Reshaping a minibinder against plastocyanin

The target is plastocyanin: MIAGADDGVASVMRFIEPKVVIHVGESVSFVNNGMGEPHTVTFGAEPANPFPPLGDPTNYTGGQLNSGILPPGVTFTVTFNKAGVYDYICALHDYFGMVGKVVVKD

The starting design is an 87-residue minibinder: RRVYIFKFGPGGGYVVVDEDEDDEEVAEKFARFLPRLSEEELERLLNTLIREGFSKKLIRALAELVERDPELAERFREIFERFLEEQ

The site centers on the edge of a target sheet. The binder's first strand pairs with target Ser27 through Asn33, its second lies against target Pro18 and Val20, and its second helix covers the target's loops at Asn33–Met35 and Pro72–Gly73. All structures and effects described here are computed, not measured. Each candidate makes several replacements in the template, the best binder so far, and is compared with it.

The first candidate, I5A, Y14F and E40R, is expected to reduce affinity sharply. Binder Ile5 nestles among target Pro18, Val20, Val28 and Phe30, whereas alanine keeps only the backbone hydrogen bonds. Binder Phe14 also loses tyrosine's contact with target Glu17, and position 40 remains marginal. Vacating the hydrophobic patch is the likeliest cost.

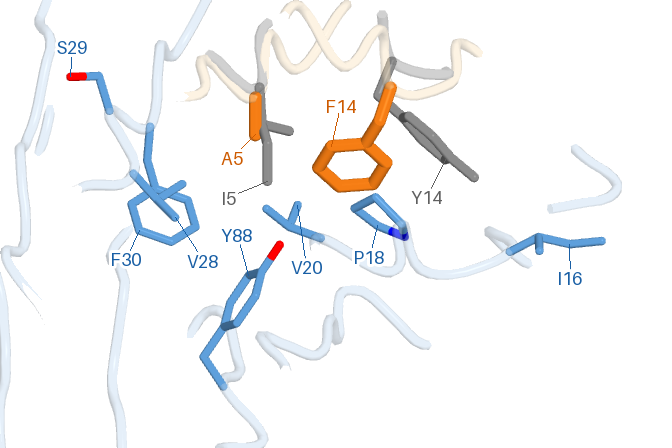
I5A and Y14F near target Pro18, Val20, Val28 and Phe30, with old side chains gray, new ones orange and target residues blue. Throughout, dashed lines are the polar contacts of just the one model drawn; a bond that most other predictions lack is treated as absent in the text.

Pairing K7N with Y14R is expected to reduce affinity. Binder Asn7 adds a backbone hydrogen bond to target Gly34, and binder Arg14 trades target Glu17 for Met98 and the backbone of Gly97 and Val99. Although binder Ser38 leaves target Met35, the contacts do not readily explain the decline.

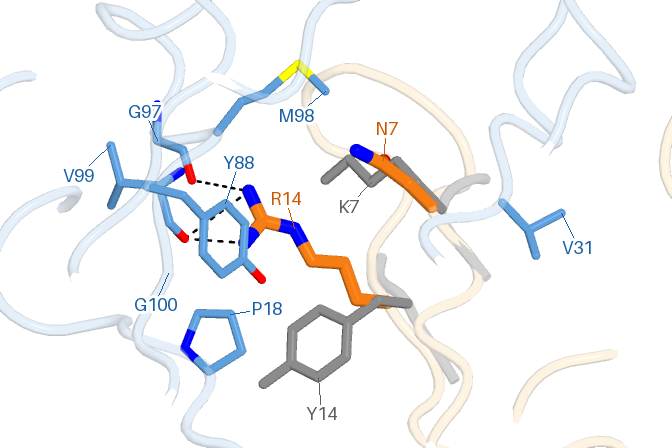
Y14R and K7N with target Pro18, Val31, Gly97, Met98 and Val99.

With F6M, V16I and R51Q, a large drop in affinity is expected. No reliable complex emerges, so there are no new contacts to inspect. In the template, binder Phe6 rests on target Val31, binder Val16 meets target Val20, and binder Arg51 donates a hydrogen bond to the backbone of target Gly73. Disturbing any of these could be responsible.

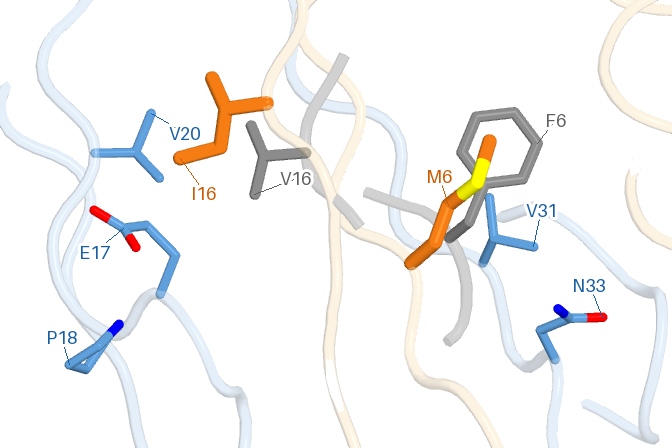
F6M and V16I near target Pro18, Val20 and Val31.

The combination K7N, E40Q and R44M is expected to enhance affinity. Binder Asn7 again bonds to target Gly34 and now touches target Met98. Binder Gln40 settles against target Met35, which glutamate only grazed. Binder Met44 gives up arginine's hydrogen bond to target Gly34 but keeps target Asn33, Pro72 and Gly73 and adds Met35. Uncharged side chains may suit these largely uncharged loops, though no single replacement can be credited. All three enter the template.

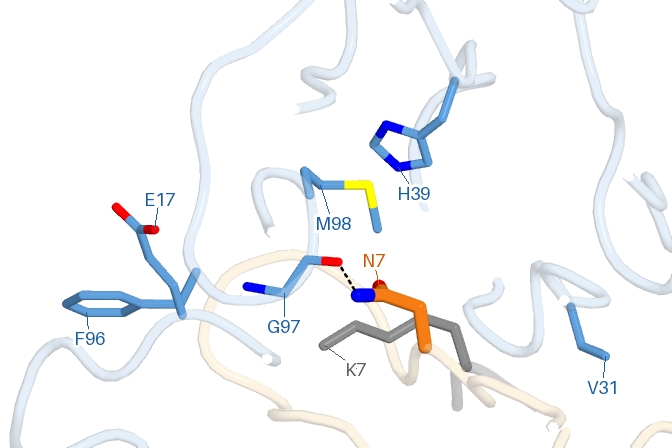
K7N with target Val31, His39, Phe96 and Met98.

Y4F, K29A and R36L together are expected to lower affinity. Binder Phe4 touches target Ser29 as tyrosine did, but binder Ala29 loses lysine's contact with target Val9, and binder Arg2 slips off target Ser29. Position 36 has no lasting contact either way. The cost may be spread over several small changes.

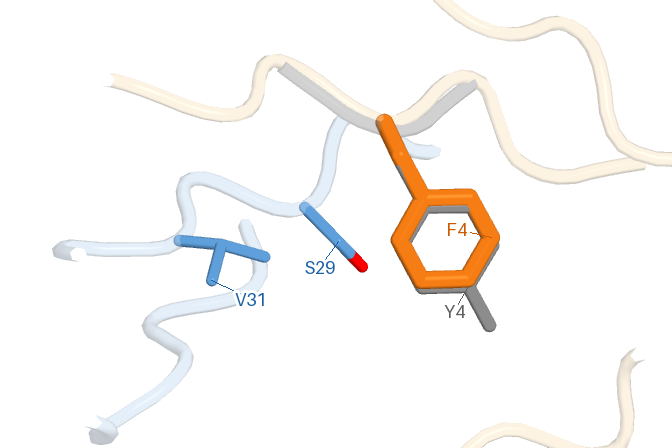
Y4F beside target Ser29 and Val31.

Affinity is expected to fall steeply with R2Q and I5E. Binder Gln2 hydrogen-bonds to target Ser29 in place of arginine's contact with Ser27 and Ser29. Binder Glu5 reaches target Pro18 and bonds to Tyr88, but abandons Val20 and Val28. A new hydrogen bond probably cannot repay placing a carboxylate in a hydrophobic patch.

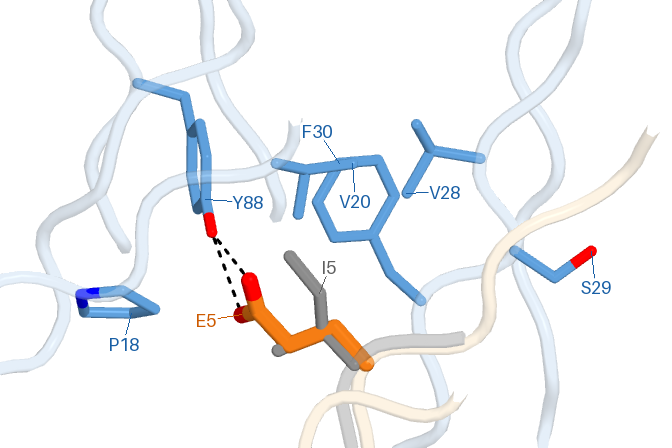
I5E among target Pro18, Val20, Val28, Phe30 and Tyr88.

A candidate carrying R1T and R36Y is expected to reduce affinity greatly, and its placement on the target is uncertain. Binder Arg1 forms a salt bridge with target Glu26 that threonine cannot make. Since binder Arg36 has no persistent target contact, the missing charge is the more obvious suspect.

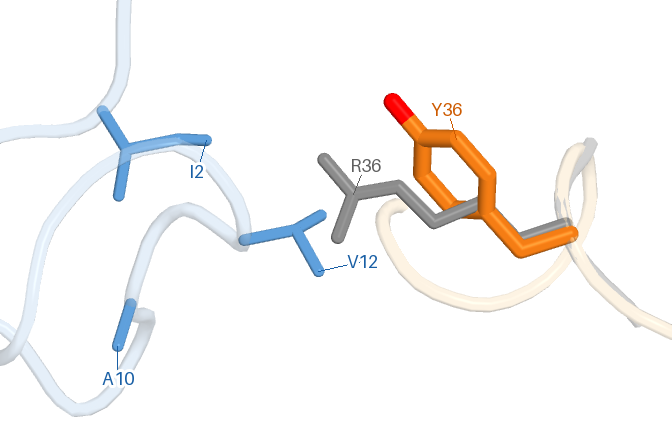
R36Y laid onto the template's pose, near target Ile2, Ala10 and Val12.

For Y4E with E52D, the expectation is much weaker binding, with no dependable model of the complex. Binder Tyr4 lies over target Ser29, while binder Glu52 only brushes target Thr75. Glutamate lacks the ring's broad surface and favors strands less, which may unsettle the pairing.

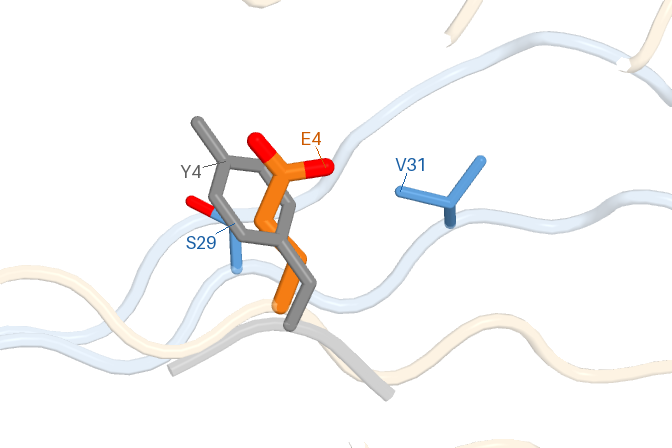
Y4E beside target Ser29 and Val31.

M44N and I79V are expected to weaken binding. Binder Met44 spans target Asn33, Met35, Pro72 and Gly73, whereas the shorter asparagine only skims Asn33 and Gly34. Binder Glu41 also loses a hydrogen bond to the backbone of target Met35. Position 79 is outside the interface, so lost reach at 44 is the likely cause.

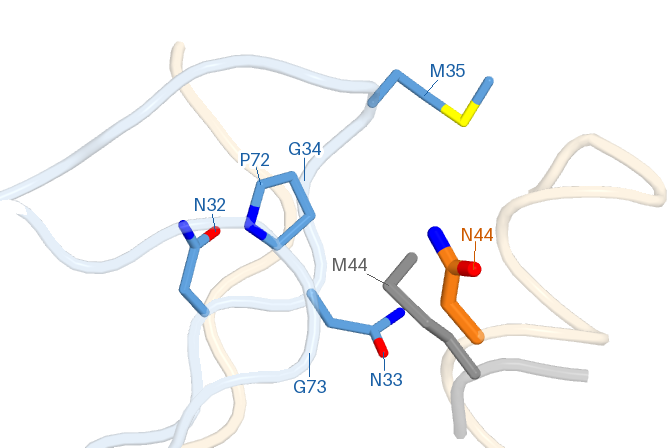
M44N with target Asn33, Gly34, Met35, Pro72 and Gly73.

Introducing F33H and E41Q is expected to enhance affinity. Binder Gln41 gives up glutamate's hydrogen bond to the backbone of target Met35, but gains one to the backbone of Asn33 and lies against both Gly34 and Met35. Its amide can donate to a carbonyl, which a carboxylate cannot, and this may explain the gain. Meanwhile binder His33 loses phenylalanine's contact with target Val9, and binder Met44 leaves target Met35. Both replacements join the template.

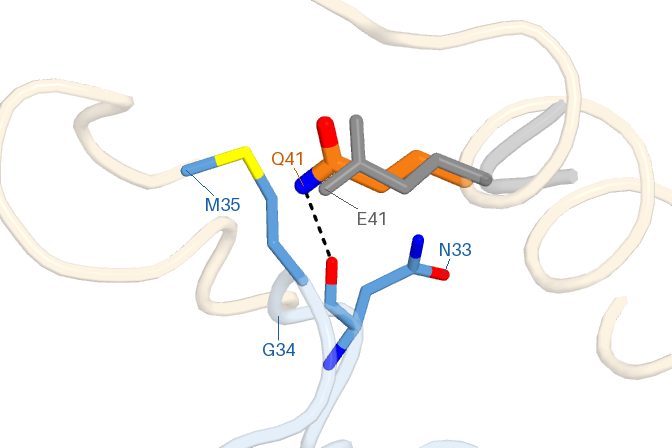
E41Q beside target Asn33, Gly34 and Met35.

R1L, Y4Q and L45E are expected to cut affinity severely, and the binder finds no convincing position. The replacements remove the charge that pairs with target Glu26 and the ring over target Ser29. They also put an acid at binder position 45, whose backbone bonds to target Asn33. Their effects cannot be separated.

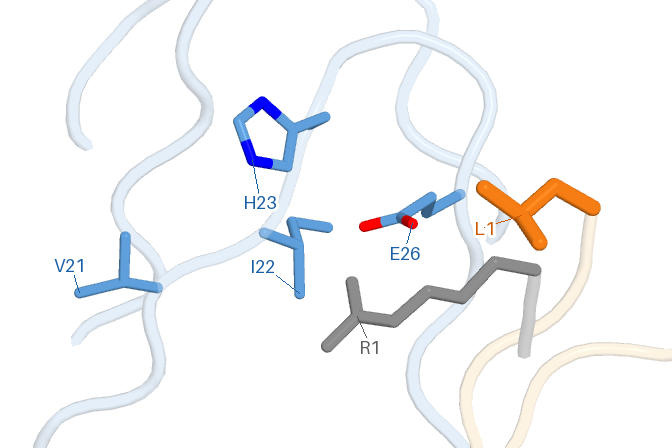
R1L near target Val21, Ile22, His23 and Glu26.

With D20R and T48I, affinity is expected to stay about the same. Binder Ile48 keeps threonine's contact with target Val31 and adds Gly73, while position 20 stays clear of the target. Small gains elsewhere may be offset by the lost hydrogen bond between binder Leu45 and target Asn33. The template is retained.

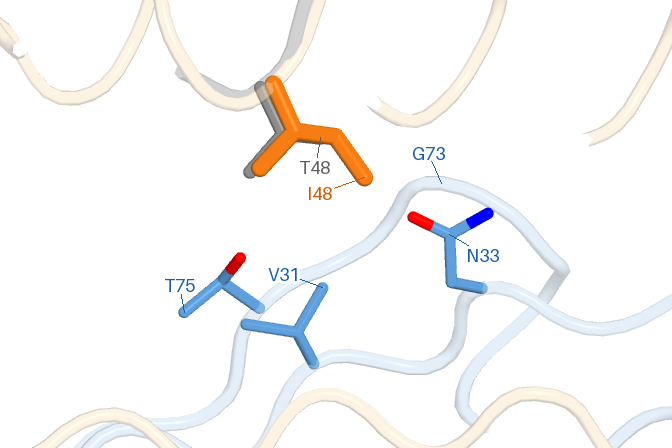
T48I with target Val31, Asn33, Gly73 and Thr75.

The pair F8H and R51M is expected to reduce affinity markedly, yielding no trustworthy complex. Histidine is smaller and more polar than binder Phe8, which covers target Asn33. Methionine cannot reproduce the hydrogen bond from binder Arg51 to target Gly73. Either change might matter.

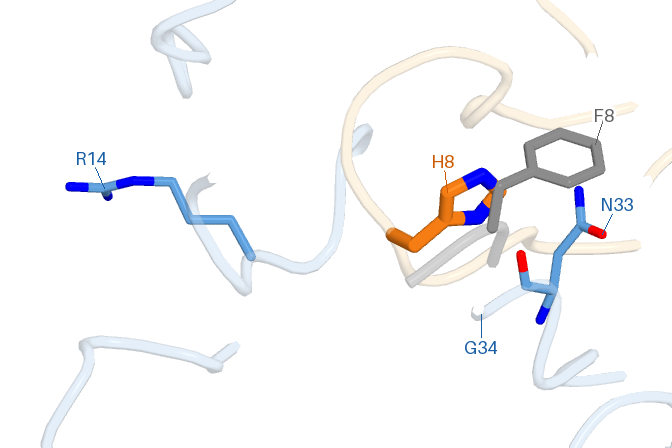
F8H near target Arg14, Asn33 and Gly34.

A large loss of affinity is expected from F6T and M44L, and the binding mode is unresolved. Threonine offers target Val31 far less surface than binder Phe6 does. Leucine, though hydrophobic, branches where binder Met44 extends flexibly toward target Pro72 and Gly73, so it may fit less well.

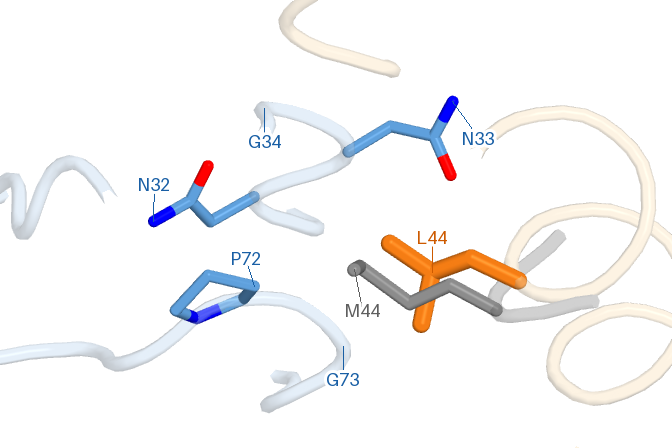
M44L with target Asn33, Gly34, Pro72 and Gly73.

Combining F6N with E52R is expected to diminish affinity greatly, again without a credible arrangement. Binder Glu52 has only a glancing contact with target Thr75, so suspicion falls on exchanging the ring over target Val31 for a small polar amide.

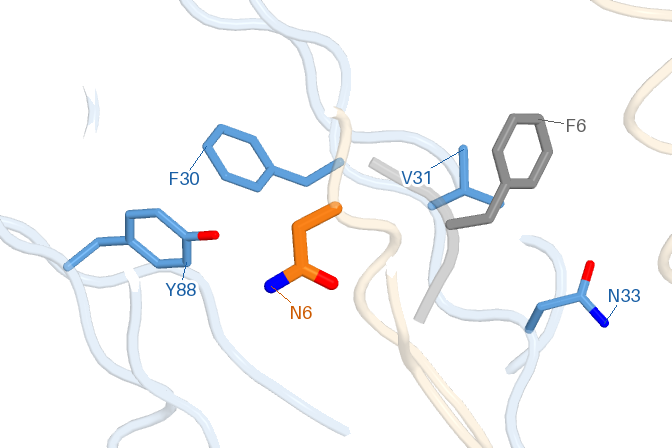
F6N laid onto the template's pose, near target Phe30, Val31 and Asn33.

The replacements Y4L, I5L and T48N are expected to reduce affinity. Binder Leu4 still touches target Ser29, and binder Asn48 adds a hydrogen bond to target Asn33. However, binder Leu5 turns toward target Pro18 and loses Val20, Val28 and Phe30. Leucine and isoleucine are isomers, so this patch appears to select for shape as well as hydrophobicity.

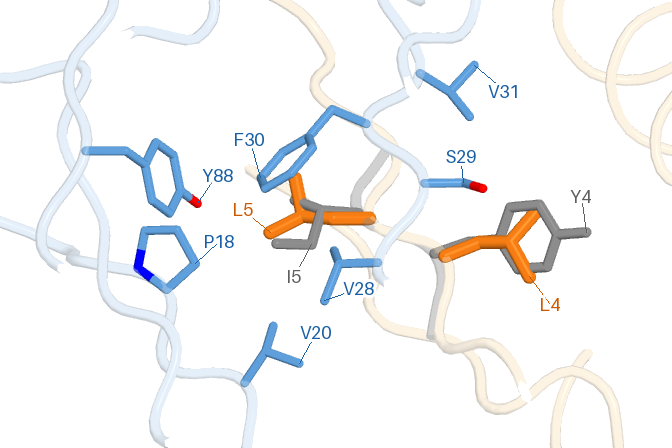
I5L and Y4L with target Pro18, Val20, Val28, Ser29 and Phe30.

Y14R, A31F and K57R are expected to leave affinity essentially unchanged, so the template stands. Binder Arg14 preserves tyrosine's contact with target Pro18 and adds a hydrogen bond to Tyr88, without evident net benefit. The other two positions do not engage the target.

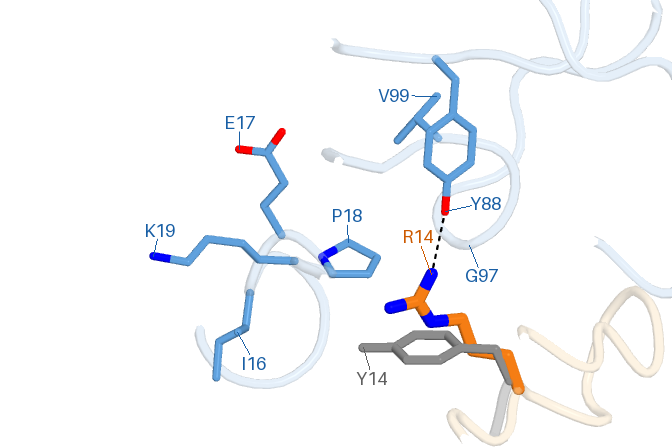
Y14R with target Glu17, Pro18 and Tyr88.

Affinity is expected to drop substantially with V3F, N7F and F8S. Binder Phe3 adds target Ile22, and binder Phe7 gains target Phe30, Val31, Asn32 and His39. Yet binder Ser8 only grazes the loop where phenylalanine covered target Asn33, and the salt bridge from binder Arg1 to target Glu26 disappears. Extra bulk along the strand apparently fails to compensate.

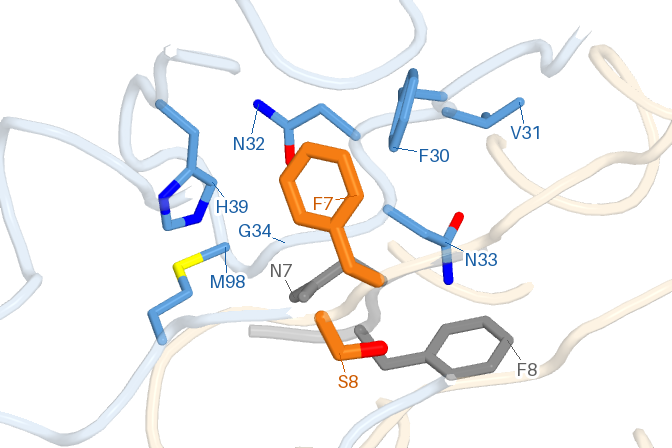
N7F and F8S with target Phe30, Val31, Asn32, Asn33 and His39.

F6Y, Q41I and R51N are expected to reduce affinity heavily, leaving the complex poorly defined. Isoleucine cannot make the side-chain hydrogen bond from binder Gln41 to target Asn33, and asparagine is probably too short to reach target Gly73 as binder Arg51 does. Whether the added hydroxyl near target Val31 also hurts is unknown.

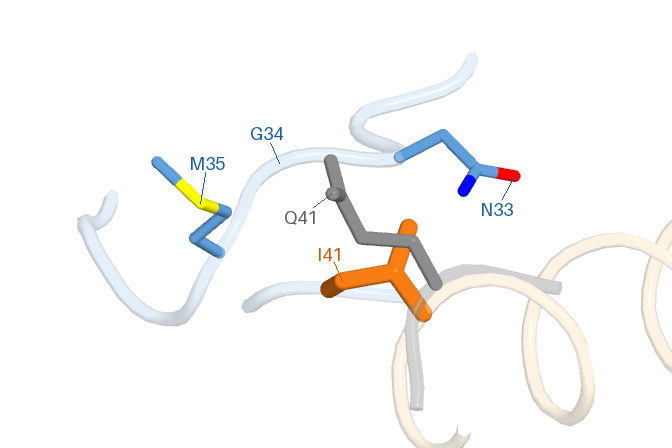
Q41I laid onto the template's pose, beside target Asn33, Gly34 and Met35.

The best design carries K7N, F33H, E40Q, E41Q and R44M. Its interface is predicted with confidence, and it is expected to bind far more tightly than the starting design.

Its sequence is: RRVYIFNFGPGGGYVVVDEDEDDEEVAEKFARHLPRLSEQQLEMLLNTLIREGFSKKLIRALAELVERDPELAERFREIFERFLEEQ

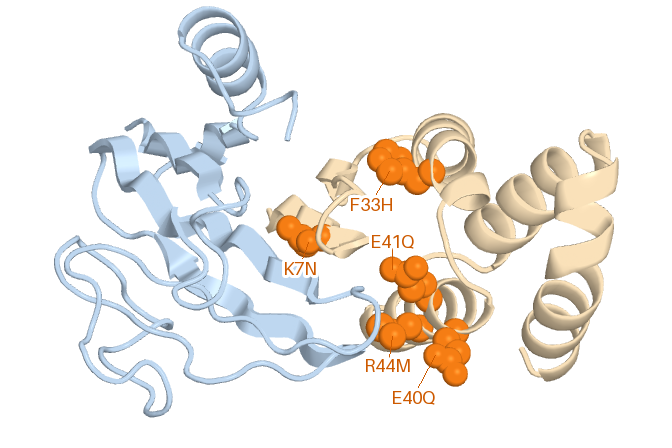
The final complex, with the target pale blue, the binder pale orange and side chains that differ from the start as orange spheres.

The predictions favor a binder whose first strand pairs with target Ser27 through Asn33. On that strand they favor isoleucine at position 5 for target Val20, Val28 and Phe30, and arginine at 1 for target Glu26. They also favor keeping binder Tyr4, Phe6 and Phe8 over target Ser29, Val31 and Asn33. Asparagine at binder position 7 is compatible, with no demonstrated benefit of its own.

On the second helix, the models prefer glutamine at 40 and 41 near the target's Asn33–Met35 loop, a long flexible side chain such as methionine at 44, and arginine at 51 for the backbone of target Gly73. Binder positions 14 and 48 appear more tolerant. The changes to avoid are shrinking, charging or reshaping binder Ile5, shortening Met44, and removing the strand's aromatic rings or the arginines at 1 and 51. Because replacements always came in groups, each of these preferences remains an inference.